Side-chain swaps in a minibinder against a winged helix-turn-helix regulator

The target was a winged helix-turn-helix transcriptional regulator from Actinomycetota, or possibly one domain of it: MATRPSDPTPPVRAPDEVVGYLLKHAHLVLEERTNAALASEGITTRDLGVMRVIAAGAARSQQEIAAVLGVDRSSMVALLDALEADGVVARRPSDRDRRRNVVELTDAGRETFLRAERASIEVETRLTEPLGADGVQRLRAALRALLAAAGH

The starting design was an 86-residue minibinder: PSFSERIDEFEKLLASAVADATEPETDNQRRQRIRVSNRFTKRSAEGDADDIRRLKAILEGYLGKSSQMDPMIRELIAQADALLAQ

Here is the predicted structure of the unmutated complex.
Amino acid sequence: MATRPSDPTPPVRAPDEVVGYLLKHAHLVLEERTNAALASEGITTRDLGVMRVIAAGAARSQQEIAAVLGVDRSSMVALLDALEADGVVARRPSDRDRRRNVVELTDAGRETFLRAERASIEVETRLTEPLGADGVQRLRAALRALLAAAGH
Amino acid sequence: PSFSERIDEFEKLLASAVADATEPETDNQRRQRIRVSNRFTKRSAEGDADDIRRLKAILEGYLGKSSQMDPMIRELIAQADALLAQ
Repeated sequence: MATRPSDPTPPVRAPDEVVGYLLKHAHLVLEERTNAALASEGITTRDLGVMRVIAAGAARSQQEIAAVLGVDRSSMVALLDALEADGVVARRPSDRDRRRNVVELTDAGRETFLRAERASIEVETRLTEPLGADGVQRLRAALRALLAAAGH
Repeated sequence: PSFSERIDEFEKLLASAVADATEPETDNQRRQRIRVSNRFTKRSAEGDADDIRRLKAILEGYLGKSSQMDPMIRELIAQADALLAQ
């Protein structure tokens, strides 16, 4: 089947002109470097995100934490199982509803969280250093605008 | 937890990642694999030479159970050997 000669072929964009390519690969670089920096703590970047929600204190039940993170129930159970096995979180039945688990950081978990957050900030700072302070501010603003438009 | 309990925890993480491994690897399975690798690094830094030998023996026990996990398991065994050679 022949193509119609009058239909223009869209321009081929180089990968570095595609916003989706740039976002994906910048994320993968940041994730790789952050995971490497967290290796001595025995946690991943995703584990740090879970601990951050727990540390904030507004979501206390396993179900509430899963909702904030957008993680299905079985995946949340597996994540919390791993963190509890490492001694950074504790789960116990709620005093008011014994069928619900209350999740909290242990003292060791809070110390791990603070070290991991510092390491994560340091990785971000080094990754974004070529942008300068103004460049980082513009990048953060642009990313916030995209996320707000998507309902975040 | 004691170091013995932390080694048992490592084995449970490795076993779970091996049992869940599929082709092609999902994002969740990639995260499990990375979690195992990062936990090995932490346990290796905490332990003495005998503890590193125990971690290596655990890894060797899981070779051949998952073609997806085997490359990472071999890499960790090599890291254990490098540490033991110091």

All structures and outcomes here were computed, and none was tested by experiment.

The site centered on the target's Gly42–Ile43–Thr44 loop, the helices flanking it, and a further helix bearing Ala82, Ala85 and Asp86. The binder met it mainly through helix 2. Binder Arg30 and Arg31 faced target Glu31 and Arg46, respectively; binder Ile34, Arg35, Asn38 and Thr41 lay along the target's Asn35 to Asp47 stretch; and binder Arg39, Lys42 and Arg43 gathered around target Asp86. From helix 1, binder Glu9 rested against target Ala85. Each mutant was built on the best design so far, called the incumbent, and compared with it.

1. N38R ranked worse than the starting design. Binder Asn38 had hydrogen-bonded to the backbone of target Asn35 and Ile43 while nestling against Ala39 and Gly42. With arginine there, the binder could not be placed reliably. A short amide suits backbone groups at close range, and arginine was probably too long to take its place.

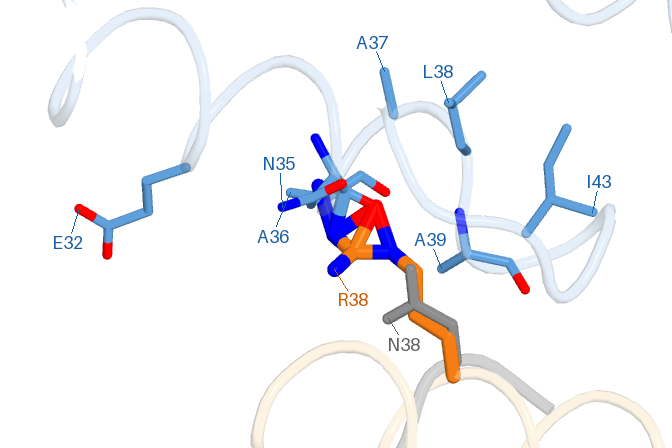
The N38R swap near target Asn35, Ala39 and Ile43, with the old side chain in gray, the new one in orange and target residues in blue. The close-ups each come from a single predicted structure, whose polar contacts are dashed; the description keeps to bonds found in a majority of the models.

2. The double swap R30S/T41I was computed to be unfavorable. Binder Arg30 had formed a salt bridge with target Glu31, and binder Thr41 had leaned on target Ala39. Serine cannot supply that charge, and isoleucine adds bulk, but the mutant's pose was uncertain and neither swap could be blamed alone.

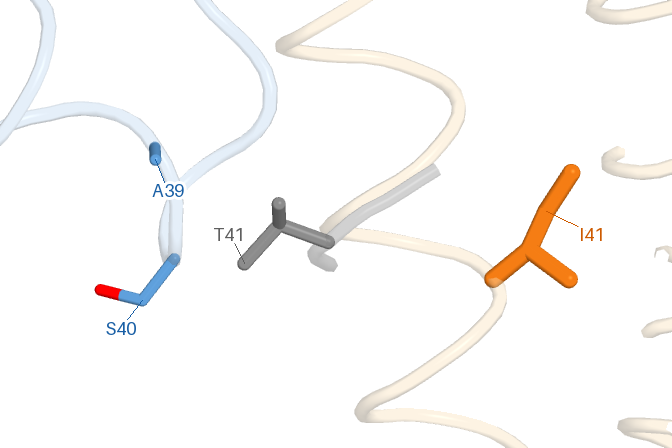
T41I beside target Ala39 and Ser40, with the mutant laid onto the earlier design's pose.

3. N38L gave a poorer predicted binder, with no dependable pose. Leucine is close to asparagine in size, but its side chain cannot hydrogen-bond to the backbone of target Asn35 and Ile43. This suggested that filling the space was not enough, and that the polar amide mattered.

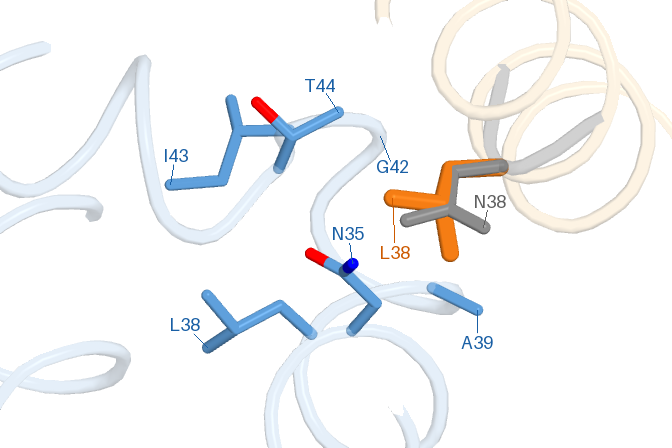
N38L among target Asn35, Ala39, Gly42 and Ile43, superimposed on the earlier design's pose.

4. R35W was predicted to diminish binding. Binder Arg35 had lain against target Thr44 and paired with Asp47, whereas the tryptophan mutant had no well-defined placement. A rigid, uncharged ring was presumably a poor substitute for a flexible cation next to a carboxylate.

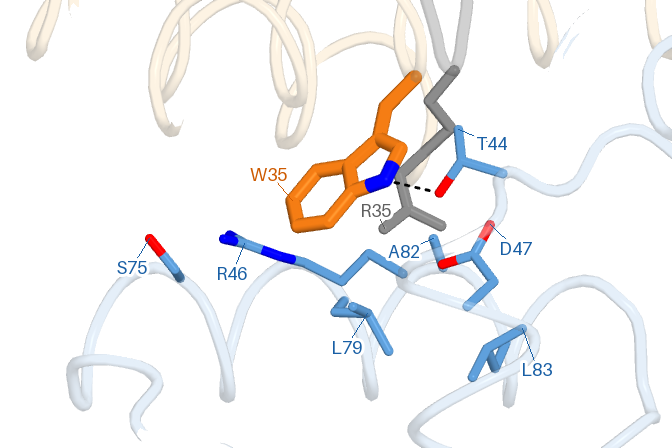
R35W with target Thr44, Arg46, Asp47 and Leu79.

5. With K42T, the design was predicted to bind more weakly, so the start remained the incumbent. Binder Lys42 had stretched across target Glu41 and Gly42, hydrogen-bonding to the Glu41 backbone and forming a salt bridge with Asp86. The mutant's pose was unreliable, but threonine likely lacked both the reach and the charge for this role.

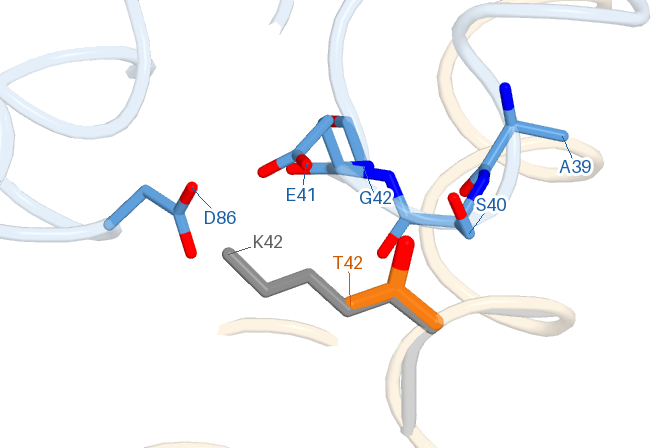
K42T near target Glu41, Gly42 and Asp86, overlaid on the earlier design's pose.

6. R30K/R31D ranked far better and became the incumbent. Binder Lys30 kept the salt bridge to target Glu31. Binder Arg31 had pressed its positive charge close to target Arg46; Asp31 still touched that arginine and also hydrogen-bonded to target Thr44, although it sat near the like-charged Asp47. Elsewhere, binder Asn28 gained a hydrogen bond to target Ser75 and binder Ile34 reached target Thr44, while binder Lys42 lost its backbone hydrogen bond. Relief of repulsion at position 31 was a plausible cause, though the swaps were not tested separately.

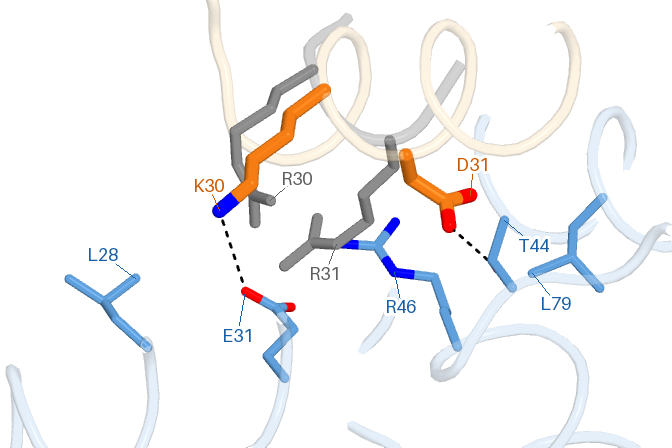
R30K/R31D with target Glu31, Thr44 and Arg46.

7. K42Y was computed to be strongly unfavorable. In the new incumbent, binder Lys42 still touched target Gly42 and paired with Asp86. The tyrosine mutant could not be positioned with confidence. Since a large neutral residue fell short, as a small one had, the missing positive charge seemed the common problem.

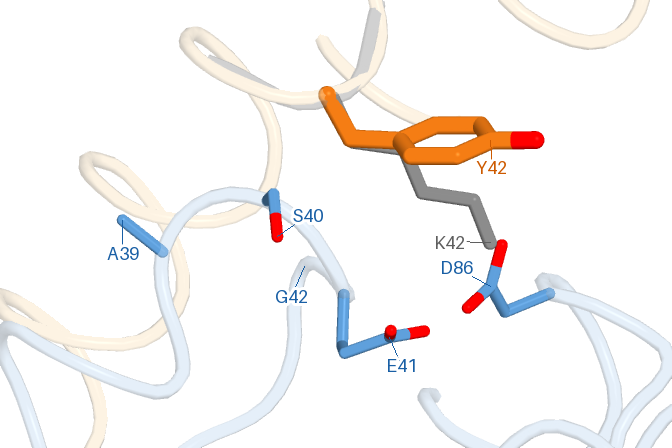
K42Y beside target Glu41, Gly42 and Asp86, with the mutant set onto the earlier design's pose.

8. R35K left the ranking essentially unchanged and was not carried forward. Binder Lys35 preserved both the contact with target Thr44 and the salt bridge to Asp47, against which it now also rested. Either long, positively charged side chain appeared to serve here.

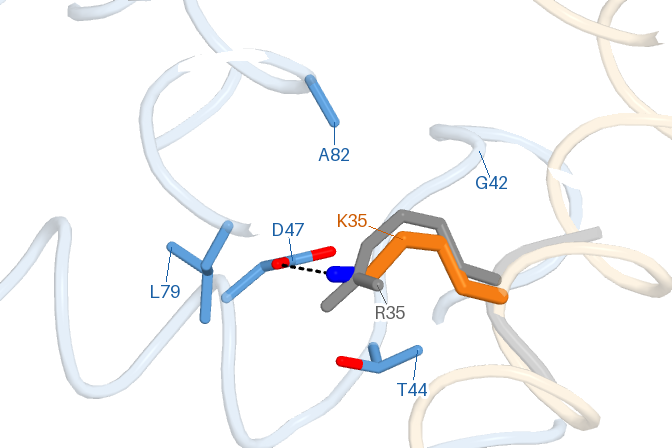
R35K with target Thr44, Asp47 and Leu79.

9. R39N made a much poorer predicted binder. Binder Arg39 had hydrogen-bonded to the backbone of target Gly42 and lain against Asp86 in a salt bridge, whereas Asn39 only grazed Gly42. Binder Arg35 picked up a contact with target Leu79, but binder Asp31 lost its packing against target Thr44. Arginine's length and charge probably let it tie the target's loop to the Asp86 helix in a way asparagine could not.

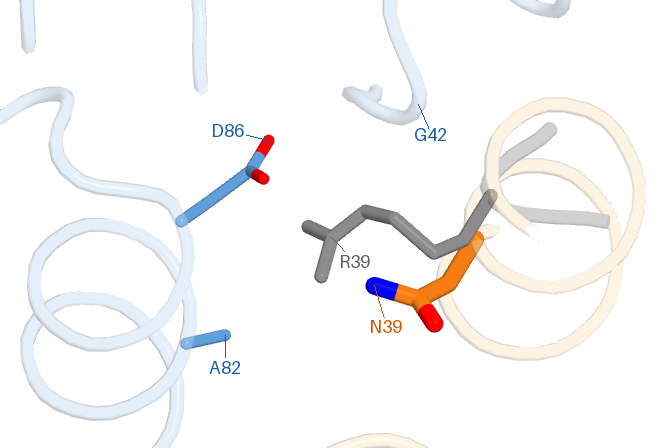
R39N with target Gly42, Ala82 and Asp86.

10. E9I/K42N ranked far worse, and its placement was uncertain. Binder Glu9 had touched target Ala85, close to the like-charged Asp86, while binder Lys42 had formed a salt bridge with that same aspartate. The result was consistent with the other losses of Lys42, but the effect of the isoleucine could not be separated out.

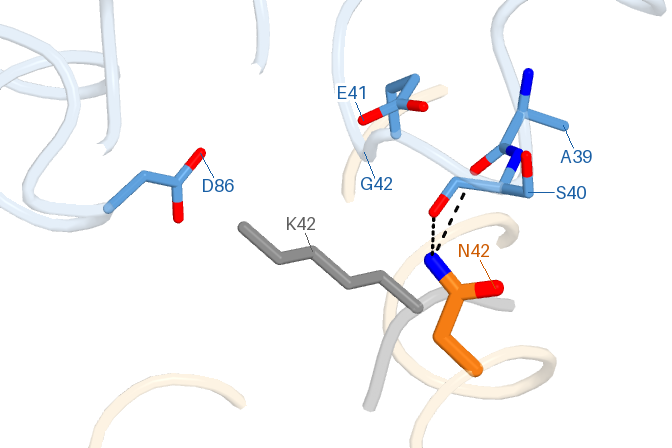
K42N near target Glu41, Gly42 and Asp86.

11. N38Q was predicted to diminish binding sharply. Binder Gln38 retained the hydrogen bonds to the backbone of target Asn35 and Ile43 and added packing against Ile43, while binder Asp31 no longer packed against target Thr44. These modest changes did not explain so large a drop. Perhaps the extra methylene strained a fit suited to asparagine.

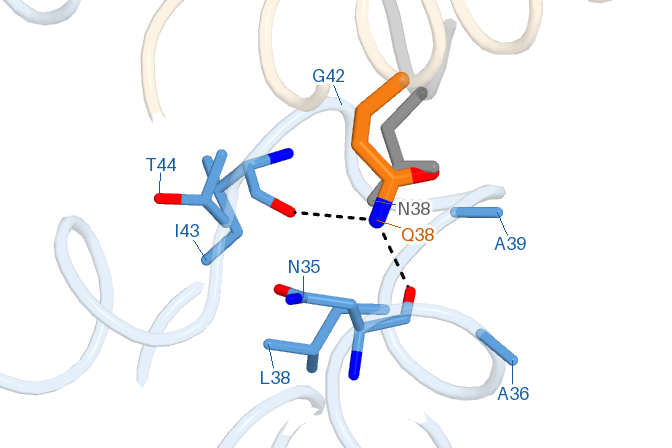
N38Q among target Asn35, Ala39, Gly42 and Ile43.

12. The R35A mutant was predicted to bind more weakly. Alanine gave up the salt bridge to target Asp47 and scarcely reached Thr44, and binder Arg39 also lost its hold on target Asp86. Together with the tryptophan and lysine results, this pointed to a need for a long cation at position 35.

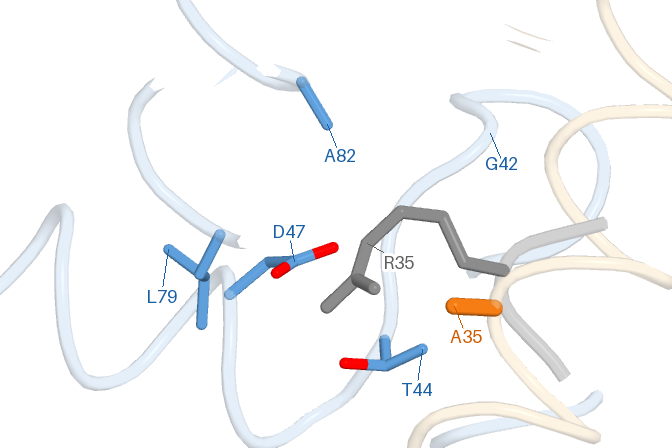
R35A with target Thr44 and Asp47.

13. I34E/T41V ranked about level with the incumbent, which stayed in place. Binder Glu34 kept the isoleucine's contact with target Asn35 but not with Thr44, and binder Val41 sat on target Ala39 as threonine had. Binder Asn38 gained a hydrogen bond to target Asn35, while binder Asp31 lost its packing against target Thr44. Both positions seemed tolerant, although opposing effects could have cancelled.

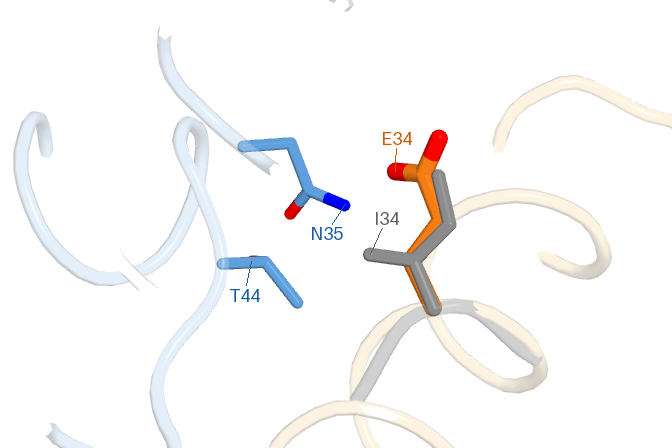
I34E with target Asn35 and Thr44.

14. L13A, in helix 1, was computed to be unfavorable. Binder Leu13 had only brushed target Ala82, and alanine made no lasting contact. Binder Arg39 gained contacts with target Gly42 and the Ala82 backbone but lost its salt bridge to Asp86. The leucine may therefore have acted indirectly, by helping to position that arginine.

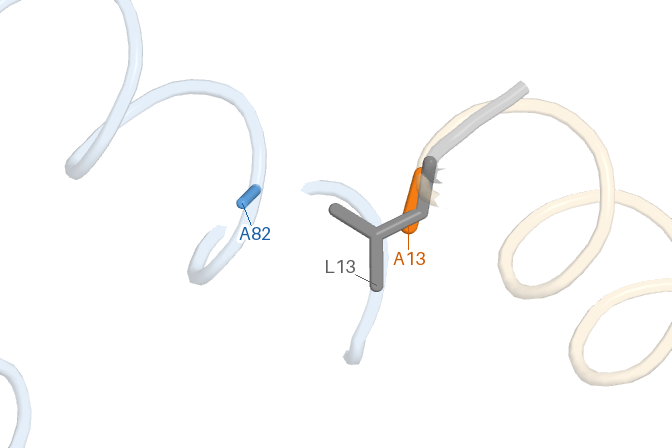
L13A beside target Ala82.

15. E9A was predicted to boost binding and was carried into the incumbent. Binder Glu9 had rested on target Ala85 with its negative charge near Asp86, whereas the neutral Ala9 hardly touched Ala85. Binder Pro1 also came against target Gly87, and binder Arg39 gained a hydrogen bond to the backbone of target Ala82. Removing the repulsion was apparently worth more than the packing given up.

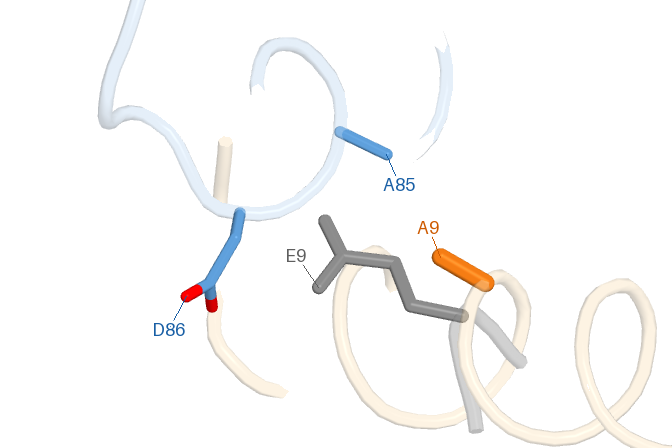
E9A with target Ala85 and Asp86.

16. D31Q ranked worse than the updated incumbent. Binder Gln31 still hydrogen-bonded to target Thr44 and touched Arg46, and it added a hydrogen bond to target Glu31, but it no longer packed against Thr44. Binder Arg35 gained packing against target Asp47. The new contacts seemingly did not make up for losing a negative charge beside target Arg46.

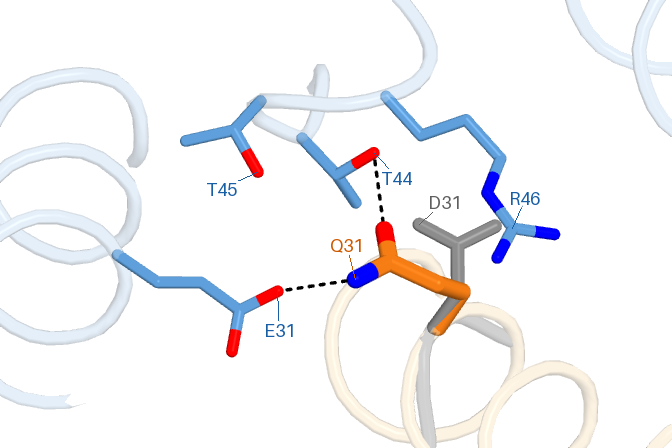
D31Q with target Glu31, Thr44 and Arg46.

17. D31Y/S67P was a poorer predicted binder. Binder Tyr31 lay against target Thr44 and Arg46, but hydrogen-bonded to target Glu31 in place of Thr44. Position 67, in a binder loop, had no persistent target contact as either serine or proline. Loss of the aspartate was the likelier cause, though an effect of proline on the fold could not be excluded.

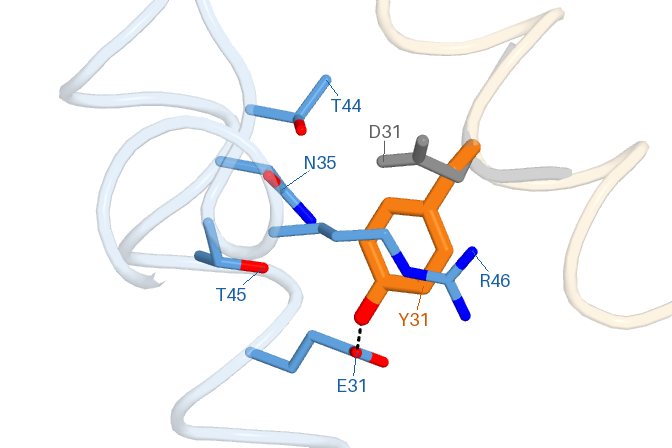
D31Y with target Glu31, Asn35, Thr44 and Arg46.

18. D31T was predicted to diminish binding, so the aspartate stayed. Binder Thr31 touched and hydrogen-bonded to target Arg46 but let go of Thr44, and binder Asn28 lost a hydrogen bond to target Asp72. Like the glutamine and tyrosine mutants, this suggested that a neutral polar group could not match a carboxylate between target Thr44 and Arg46.

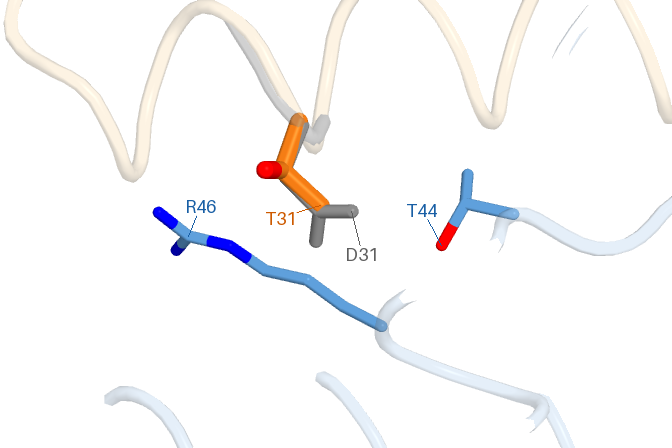
D31T with target Thr44 and Arg46.

19. R43L ranked better and became the incumbent. Binder Arg43 had formed a salt bridge with target Asp86, which Leu43 only skimmed, but Arg6 from binder helix 1 now paired with that aspartate. With binder Arg39 and Lys42 already there, Arg43 may have been dispensable, and its removal may have made room for a better-placed cation.

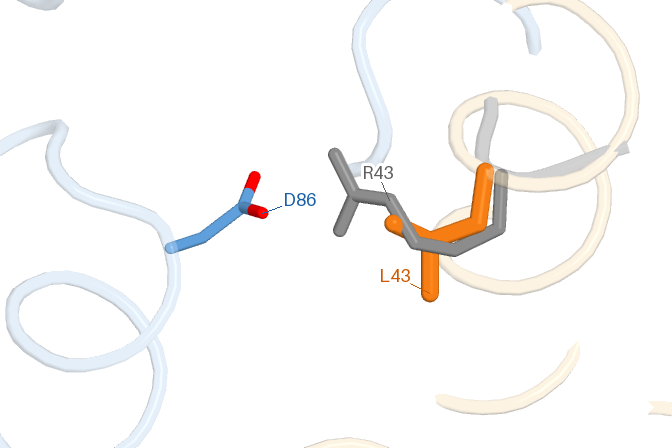
R43L beside target Asp86.

The best design overall carried E9A/R30K/R31D/R43L, ranked far better than the start and had a confidently predicted interface. Its sequence was: PSFSERIDAFEKLLASAVADATEPETDNQKDQRIRVSNRFTKLSAEGDADDIRRLKAILEGYLGKSSQMDPMIRELIAQADALLAQ

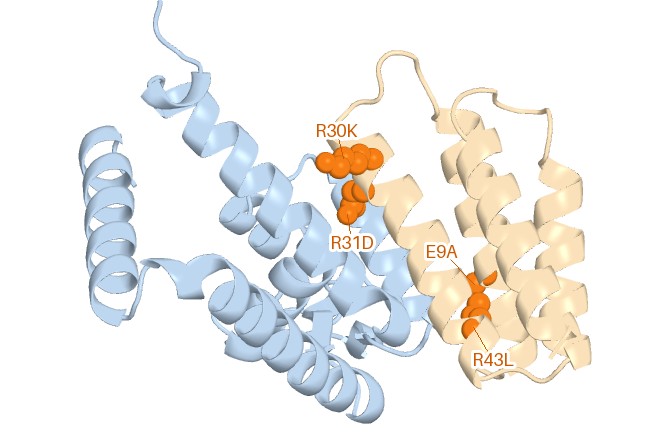
The whole final complex, with the target in pale blue, the binder in pale orange and the side chains that differ from the start as orange spheres.

The predictions favored a binder whose helix 2 gripped the backbone in and around the target's Gly42–Thr44 loop and matched the charges on either side. At the center, they favored asparagine at binder position 38, over even glutamine. Long cations were preferred at binder position 35, where arginine or lysine met target Asp47, and at positions 39 and 42, where arginine and lysine, respectively, linked the loop to target Asp86. Binder position 31 did best as aspartate, against target Thr44 and Arg46, alongside a lysine at position 30 that paired with target Glu31.

At the edges, the predictions favored alanine at binder position 9 and leucine at positions 13 and 43, with binder Arg6 reaching target Asp86, while positions 34 and 41 appeared more forgiving. They argued against replacing binder Asn38, neutralizing positions 31, 35, 39 or 42, and placing an acid near target Asp86 or, less certainly, a cation against target Arg46.